Interviewer: The target is an archaeal nucleotide pyrophosphohydrolase: MELQHAQRLMKELYFHRDAERGVEKTFMWIAEEVGELGRAIRKGDNAGMKEEMADVLAWLLSLGNVLDINVEEAFTSKYNKVCPRCQKIPCECPFP

The starting minibinder is: SEAAREILRELKRYDPDELFDLAVDRARENGVDVDDDTRRLIRALAMQPDIFVEFFADEEVPLESADELFALFFRVLRQ

Co-folded model of the target and the binder:
């Protein structure tokens, strides 16, 4: 499934709820799900990692729909074949 | 901002369980119904207060206290 298609699915399923919830509360739920993913990682919970990773993505796509941002277009405008900072593939930036 | 850093430093004096309990008490004092969803969102704040301090930081009207952060957080929960 393409990222645009996943975002459209989230719009079809949830936009009526996401629009009512608003930007701020949608952001809060993203933060909550990232915390859940972090907990699953720390515990080595593989099924939980898959579930929470899907939830993080779903909430991010929902936020994109509320903000009227095409997430795939935003991603490819920055990440297109090369590192956006050093313009190389693979990236040659100093290790963080 | 310096105001945001001071508030975060204050919040970090609590361990996450203590901060969670404090935030629940503040929610009840502010008339927020602490159902399961509200608990999950309060837990997110307690575990990652830097995210919420940064989210609510405003250069024109800086946060002055942890209680002000809680008030803004609960305003969003009521939506």
């Amino acid at each position: 499934m393409e990222l645009q298609h996943a975002q459209r699915l989230m719009k079809e399923l949830y936009f009526h709820r996401d629009a009512e919830r608003g930007v701020e509360k949608t952001f809060m739920w993203i933060a909550e799900e990232v915390g859940e993913l972090g907990r699953a990682i720390r515990k080595g919970d593989n099924a939980g990692m898959k579930e929470e990773m899907a939830d993080v993505l779903a909430w991010l796509l929902s936020l994109g729909n509320v903000l009227d941002i095409n997430v795939e277009e935003a991603f490819t405008s920055k990440y297109n074949k090369v590192c956006p900072r050093c313009q190389k593939i693979p990236c040659e930036c100093p290790f963080p | 901002s310096e105001a945001a850093r001071e508030i975060l430093r204050e919040l970090k004096r609590y361990d996450p369980d203590e901060l969670f309990d404090l935030a629940v008490d503040r929610a009840r004092e502010n008339g927020v119904d602490v159902d399961d969803d509200t608990r999950r969102l309060i837990r997110a704040l307690a575990m990652q207060p830097d995210i919420f301090v940064e989210f609510f930081a405003d250069e024109e009207v800086p946060l002055e206290s942890a209680d002000e952060l809680f008030a803004l957080f609960f305003r969003v929960l009521r939506q």

Designer: All structures and binding effects here are predicted from modelled interfaces, not measured.

Interviewer: Take Ala4Lys/Gln48Met. Binder Ala4 has no steady target contact, and Gln48, in a loop, grazes target Ala31, Val34 and Gly35. Is this variant a better binder than the start?

Designer: No, it's predicted to be poorer, so the start remains the current lead. Met48 rests against target Gly35, and Lys4 makes no lasting contact. Losing glutamine's polar amide may matter, but either swap could be responsible.

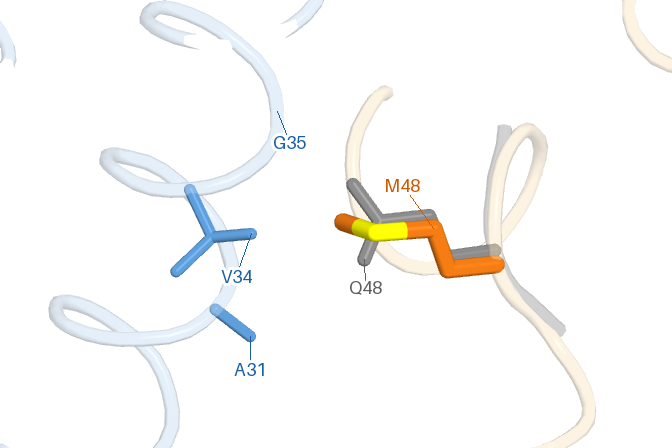
Gln48Met beside target Ala31, Val34 and Gly35, with the old side chain gray, the new one orange and target residues blue. Here and below, any dashes link polar atoms that lie close in one sampled model; the discussion ignores those that don't recur across predictions.

Interviewer: In binder helix 3, Arg40 lies against target Trp29 and forms salt bridges with Glu32 and Glu33, while Leu41 touches target Met28, Trp29 and Glu32. Is Arg40Trp/Leu41Met favourable or unfavourable for binding?

Designer: Strongly unfavourable in the prediction, with no reliable placement on the target. Tryptophan cannot replace arginine's charge pairing with the glutamates, which is a plausible cause, though Met41 may contribute.

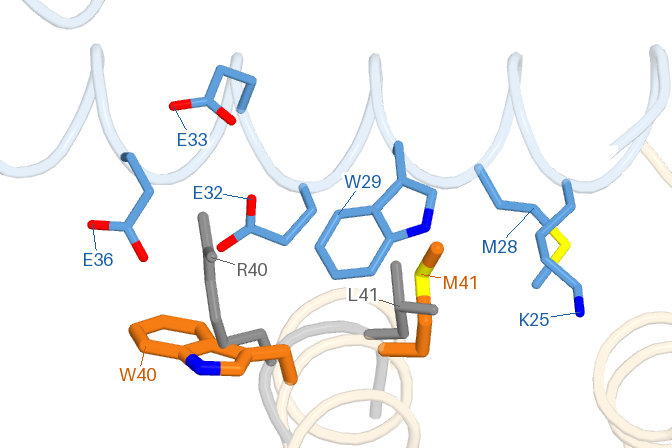
Arg40Trp/Leu41Met with target Met28, Trp29, Glu32 and Glu33.

Interviewer: How would Asp58Gly/Glu60Gly/Glu64Arg change engagement? These binder positions, in helix 4 and the following loop, have no steady target contact.

Designer: It strengthens predicted engagement and becomes the current lead. The new residues make no steady contact either, so contacts don't explain the gain. Shedding negative charge might ease the approach to a glutamate-rich site.

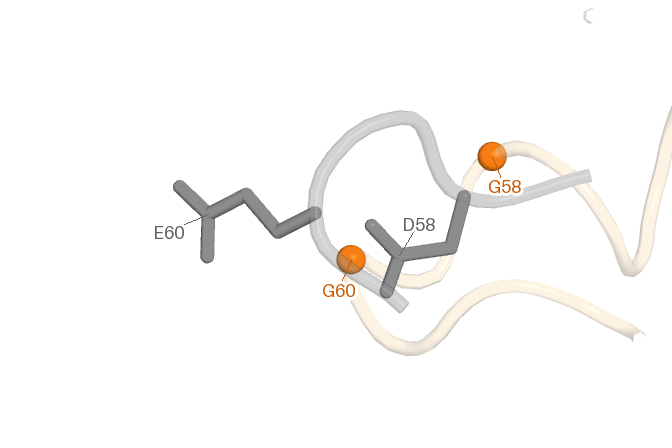
Asp58Gly/Glu60Gly, with no target residue close enough to draw.

Interviewer: Binder Leu41 and Phe56 both touch target Met28, and Leu77 makes a backbone hydrogen bond to target Lys25. With Leu41Gly/Phe56Val/Leu77Ser, is binding tightened or loosened?

Designer: Greatly loosened, by the look of the model, which finds no dependable bound arrangement. All three side chains shrink, probably stripping hydrophobic cover from around target Met28. Glycine may also destabilise helix 3.

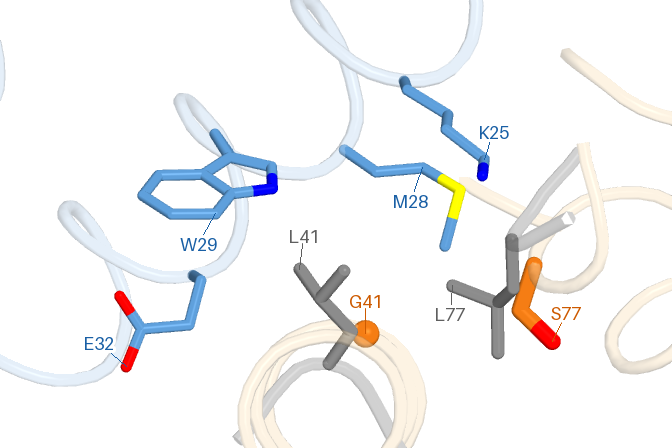
Leu41Gly/Leu77Ser with target Lys25, Met28, Trp29 and Glu32.

Interviewer: In binder helix 4, Ile51 touches target Phe27, and Phe55 touches target Glu24 and Phe27. Leu41 meets target Met28 and Trp29. Does Leu41Lys/Ile51Lys/Phe55Trp make a better binder than the current lead?

Designer: No, it's predicted to be far poorer, and its position on the target is uncertain. Burying charged lysines against nonpolar side chains is likely costly, and the tryptophan can't be judged separately.

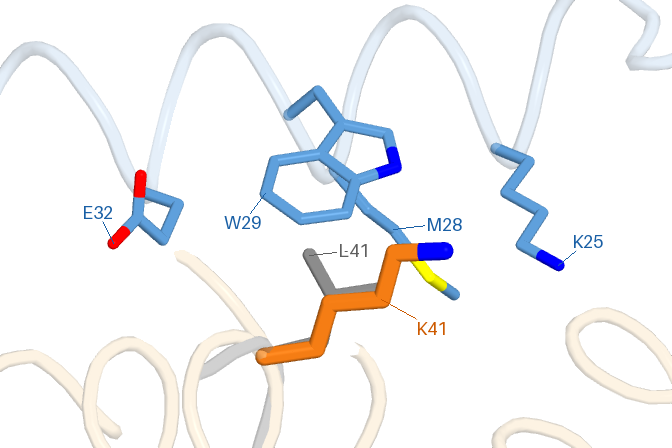
Leu41Lys, laid onto the earlier design's pose, with target Lys25, Met28, Trp29 and Glu32.

Interviewer: Binder Asp37 touches target Trp29, Arg40 pairs with the target glutamates, and Phe52 sits against target Met28 and Ala31. Is Asp37Arg/Arg40Gly/Phe52Tyr favourable or unfavourable?

Designer: Very unfavourable, as computed, and no convincing complex emerges. Glycine cannot form the salt bridges, and an arginine one turn away apparently doesn't rescue this combination. Tyr52 also brings a hydroxyl to a nonpolar patch.

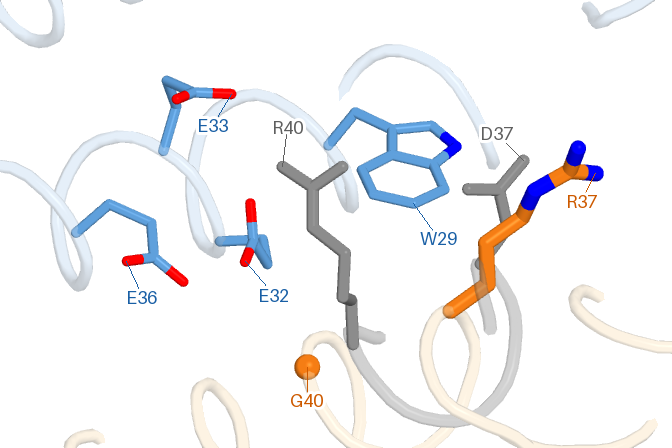
Asp37Arg/Arg40Gly with target Trp29, Glu32, Glu33 and Glu36.

Interviewer: How would Glu2Asp/Ala23Val/Leu72Glu change engagement? The old residues, in binder helices 1, 2 and 5, have no steady hold on the target.

Designer: It strengthens modelled engagement, and all three swaps join the current lead. None makes steady contact itself, but binder Gln48 gains a hydrogen bond to the backbone of target Ala31, and binder Arg75 recovers the salt bridge to target Glu24 seen in the start. The effect seems indirect, perhaps through how the helices settle together.

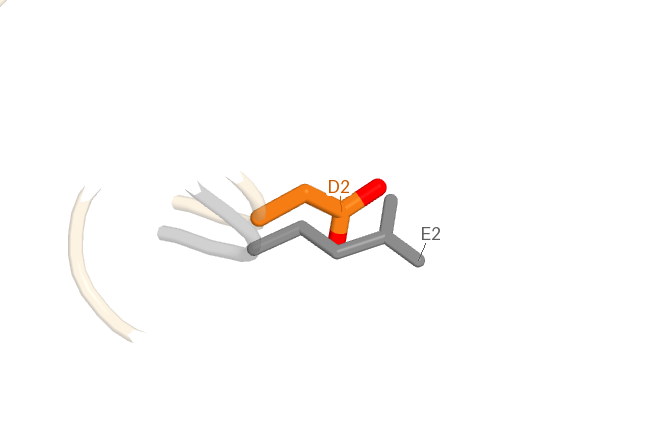
Glu2Asp, with no target residue within drawing range.

Interviewer: Binder Leu41 and Phe52 share target Met28, and Leu77 has its backbone hydrogen bond to target Lys25. Does Leu41Phe/Phe52Leu/Leu77Phe tighten or loosen binding?

Designer: It's expected to loosen it sharply, leaving no trustworthy pose. Every new residue is still hydrophobic, which suggests that shape matters as well as greasiness at one or more of these positions.

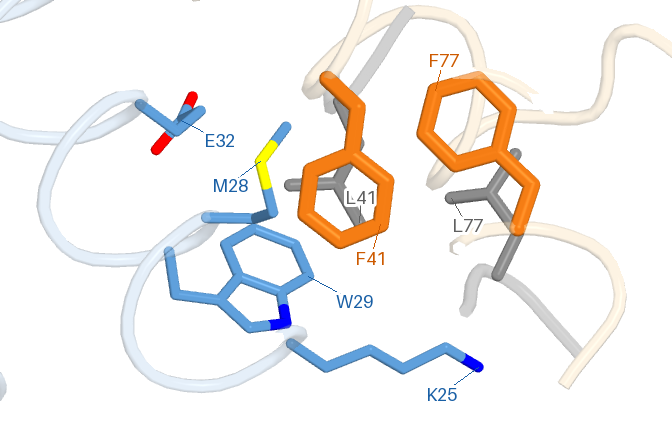
Leu41Phe/Leu77Phe with target Lys25, Met28, Trp29 and Glu32.

Interviewer: Binder Ala44 touches target Glu32. In helix 5, Phe73 meets target Met28, and Val76 meets target Glu24, Lys25 and Met28. Is the Ala44Leu/Phe73Leu/Val76Thr variant a better binder?

Designer: No, a much poorer one in the prediction, without a settled binding mode. Leu44 may crowd a tight spot, Leu73 gives up an aromatic ring, and Thr76 replaces a methyl with a hydroxyl. Any of those could hurt.

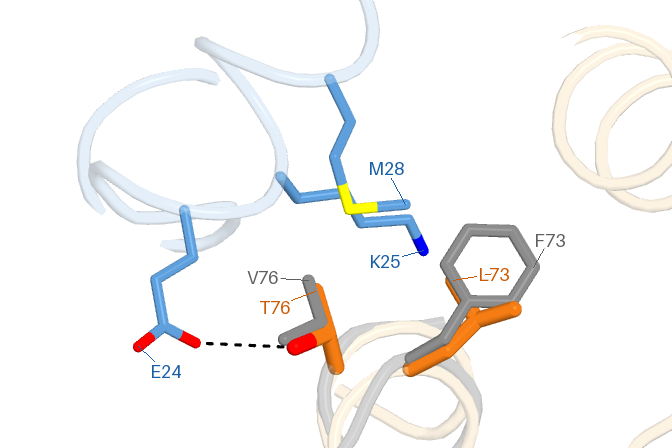
Phe73Leu/Val76Thr with target Glu24, Lys25 and Met28.

Interviewer: Binder Arg40 and Leu41 both contact target Trp29 and Glu32, and Ile51 contacts target Phe27. Is Arg40Asn/Leu41Tyr/Ile51Trp favourable or unfavourable?

Designer: Heavily unfavourable, according to the model, which can't place it reliably. Asparagine is short and neutral, a poor stand-in for arginine, and the two bulky rings may not fit where branched side chains do.

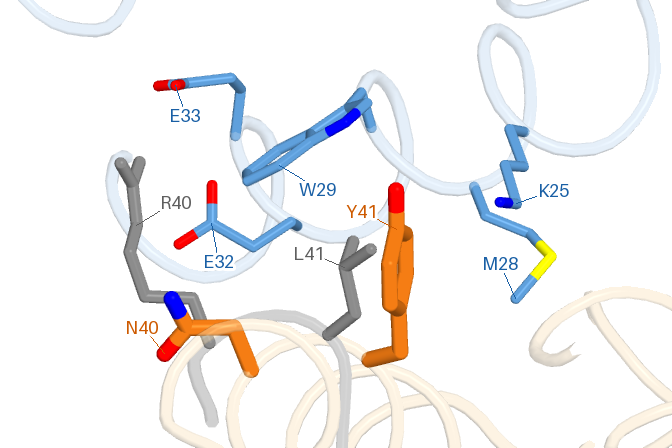
Arg40Asn/Leu41Tyr with target Met28, Trp29, Glu32 and Glu33.

Interviewer: How would Asp37Trp/Arg40Lys/Phe55Val change engagement? Binder Asp37 and Arg40 lie against target Trp29, and Phe55 against target Glu24 and Phe27.

Designer: It greatly weakens predicted engagement, and the docking is unresolved. Keeping a positive charge at position 40 isn't enough in this combination. Arginine's broad, flat head may matter, but so may added bulk at 37 or the lost ring at 55.

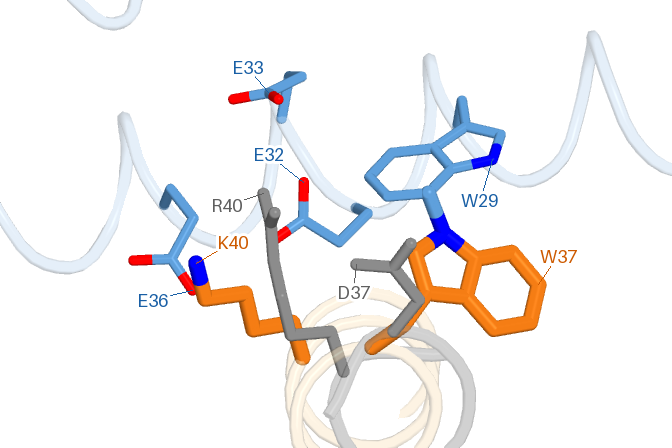
Asp37Trp/Arg40Lys with target Trp29, Glu32, Glu33 and Glu36.

Interviewer: Binder Phe52 covers target Met28 and Ala31, and Phe55 covers target Glu24 and Phe27. The binder's terminal Gln79 hydrogen-bonds to target Glu24 and makes a backbone hydrogen bond to Lys25. With Phe52Leu/Phe55Glu/Gln79Tyr, is binding tightened or loosened?

Designer: Loosened severely, going by the prediction, with no credible complex to inspect. Helix 4 loses two aromatic rings, and Glu55 would probably repel target Glu24. The part Tyr79 plays is unclear.

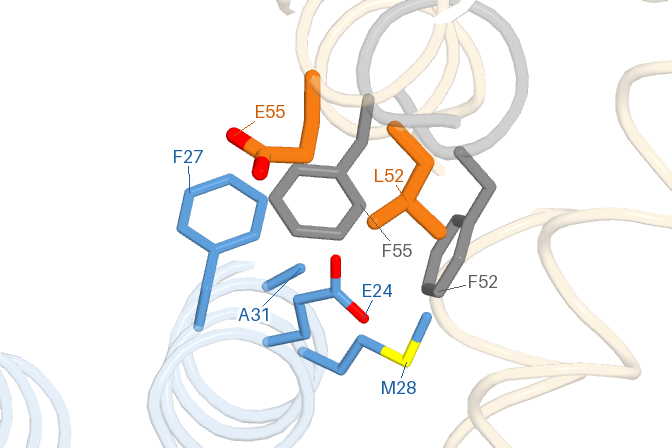
Phe52Leu/Phe55Glu with target Glu24, Phe27, Met28 and Ala31.

Interviewer: Val23Ala/Gly58Asp/Arg64Glu restores three starting residues at binder positions without steady target contact. Is that a better binder than the current lead?

Designer: No, it's computed to be poorer. The restored residues stay off the interface. Binder Leu77 gains contact with target Met28, but Gln48 loses its hydrogen bond to target Ala31. At least one of Val23, Gly58 and Arg64 therefore seems useful, and all three stay.

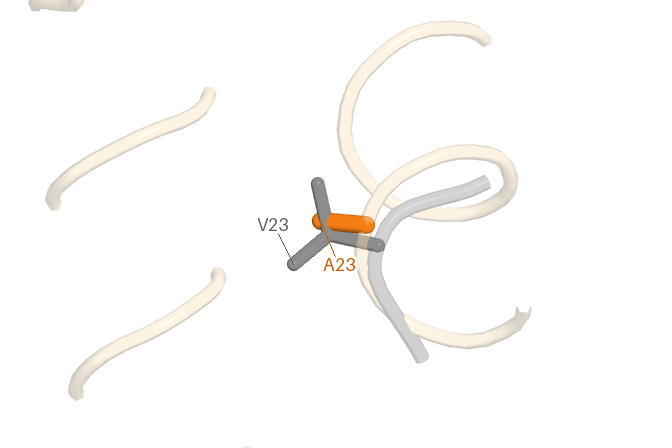
Val23Ala, with no target residue near enough to show.

Interviewer: Binder Thr38 in helix 3 and Pro49 in helix 4 make no lasting target contact. Is Thr38Asn/Pro49Val favourable or unfavourable?

Designer: Neither; it looks neutral in the model, so the current lead stands. Neither new residue engages the target, although binder Gln48 now also rests against target Ala31. These positions seem to tolerate this pair.

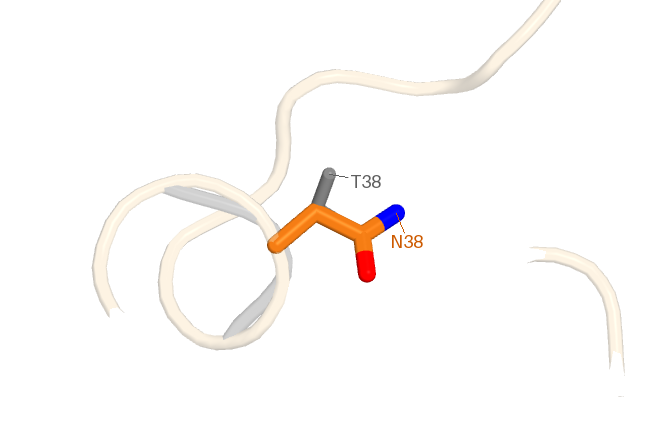
Thr38Asn, with no target residue close enough to appear.

Interviewer: How would Arg40Glu/Leu41Arg/Phe52Asn change engagement? Binder Arg40 pairs with target Glu32 and Glu33, while Leu41 and Phe52 contact target Met28.

Designer: It weakens predicted engagement drastically, and no pose is dependable. Glu40 would face like charges, while Arg41 and Asn52 would put polar groups against the target methionine. Both charge pairing and packing probably suffer.

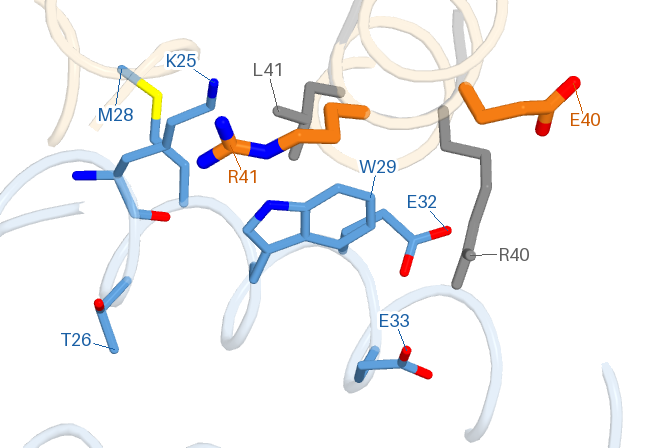
Arg40Glu/Leu41Arg, laid onto the earlier design's pose, with target Met28, Trp29, Glu32 and Glu33.

Interviewer: Binder Lys12, in helix 1, and Thr38 lack steady target contacts, while Phe73 touches target Met28. With Lys12Glu/Thr38Ile/Phe73Tyr, is binding tightened or loosened?

Designer: Much loosened, as modelled. Tyr73 still touches target Met28, Glu12 and Ile38 stay off the interface, and binder Gln48 loses its hydrogen bond to target Ala31. Those contacts hardly explain so large a drop, and they don't single out a swap.

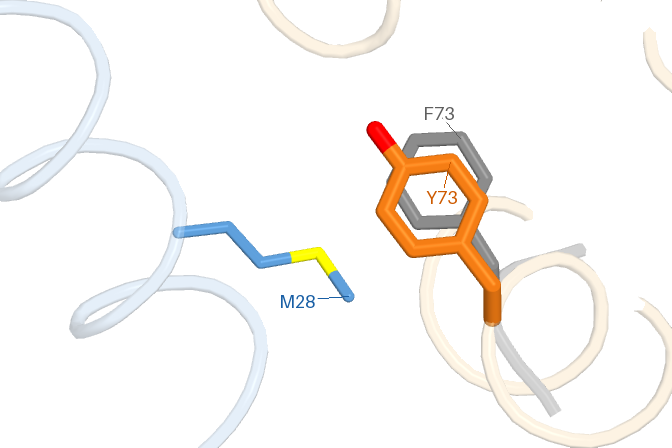
Phe73Tyr beside target Met28.

Interviewer: Glu59Asp/Phe73Tyr pairs that same swap beside target Met28 with one at a binder loop position lacking steady contact. Is this a better binder than the current lead?

Designer: Yes, it's predicted to be better, and it takes over. Tyr73 keeps the contact with target Met28, and Asp59 makes no steady one. Binder Leu41 now reaches target Lys25, and Phe52 reaches target Phe27, suggesting a snugger fit, though neither swap can take sole credit. Since tyrosine is acceptable here, the previous drop probably involves Lys12Glu or Thr38Ile.

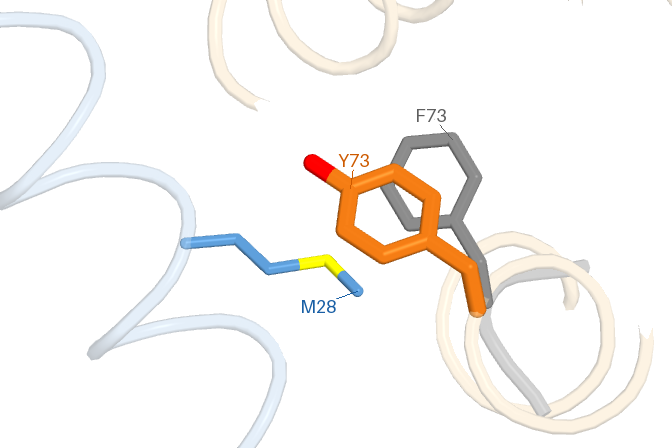
Phe73Tyr with target Met28.

Interviewer: Which design is best overall?

Designer: That one, predicted to bind far better than the start. It carries Glu2Asp/Ala23Val/Asp58Gly/Glu59Asp/Glu60Gly/Glu64Arg/Leu72Glu/Phe73Tyr, and its sequence is: SDAAREILRELKRYDPDELFDLVVDRARENGVDVDDDTRRLIRALAMQPDIFVEFFAGDGVPLRSADELFAEYFRVLRQ

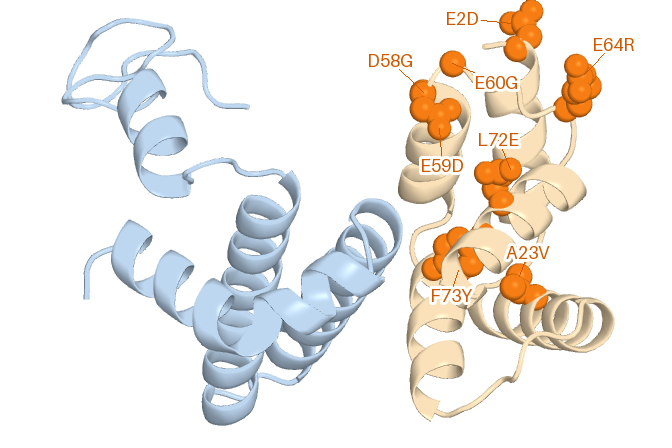
The whole final complex, with the target pale blue, the binder pale orange and side chains that differ from the start as orange spheres.

Interviewer: What does this target want from a binder?

Designer: The predictions favour a closely fitted hydrophobic surface around target Phe27 and Met28. The binder supplies it with branched side chains at Leu41, Ile51 and Val76, and aromatic rings at Phe52, Phe55, Phe56 and position 73, where phenylalanine or tyrosine serves.

Beside that patch, they favour binder Arg40, lying against target Trp29 and pairing with Glu32 and Glu33, flanked by the binder's Asp37 and small Ala44. Polar links complete the rim: binder Gln48 to the backbone of target Ala31, Arg75 to target Glu24, and backbone hydrogen bonds from Leu77 and Gln79 to target Lys25.

They disfavour combinations that replace Arg40, put charge into the hydrophobic patch or substantially reshape its side chains, although grouped swaps leave each residue's share uncertain. The predicted gains come from variants that preserve this core and mostly alter positions outside the interface, including one that makes the binder less negative.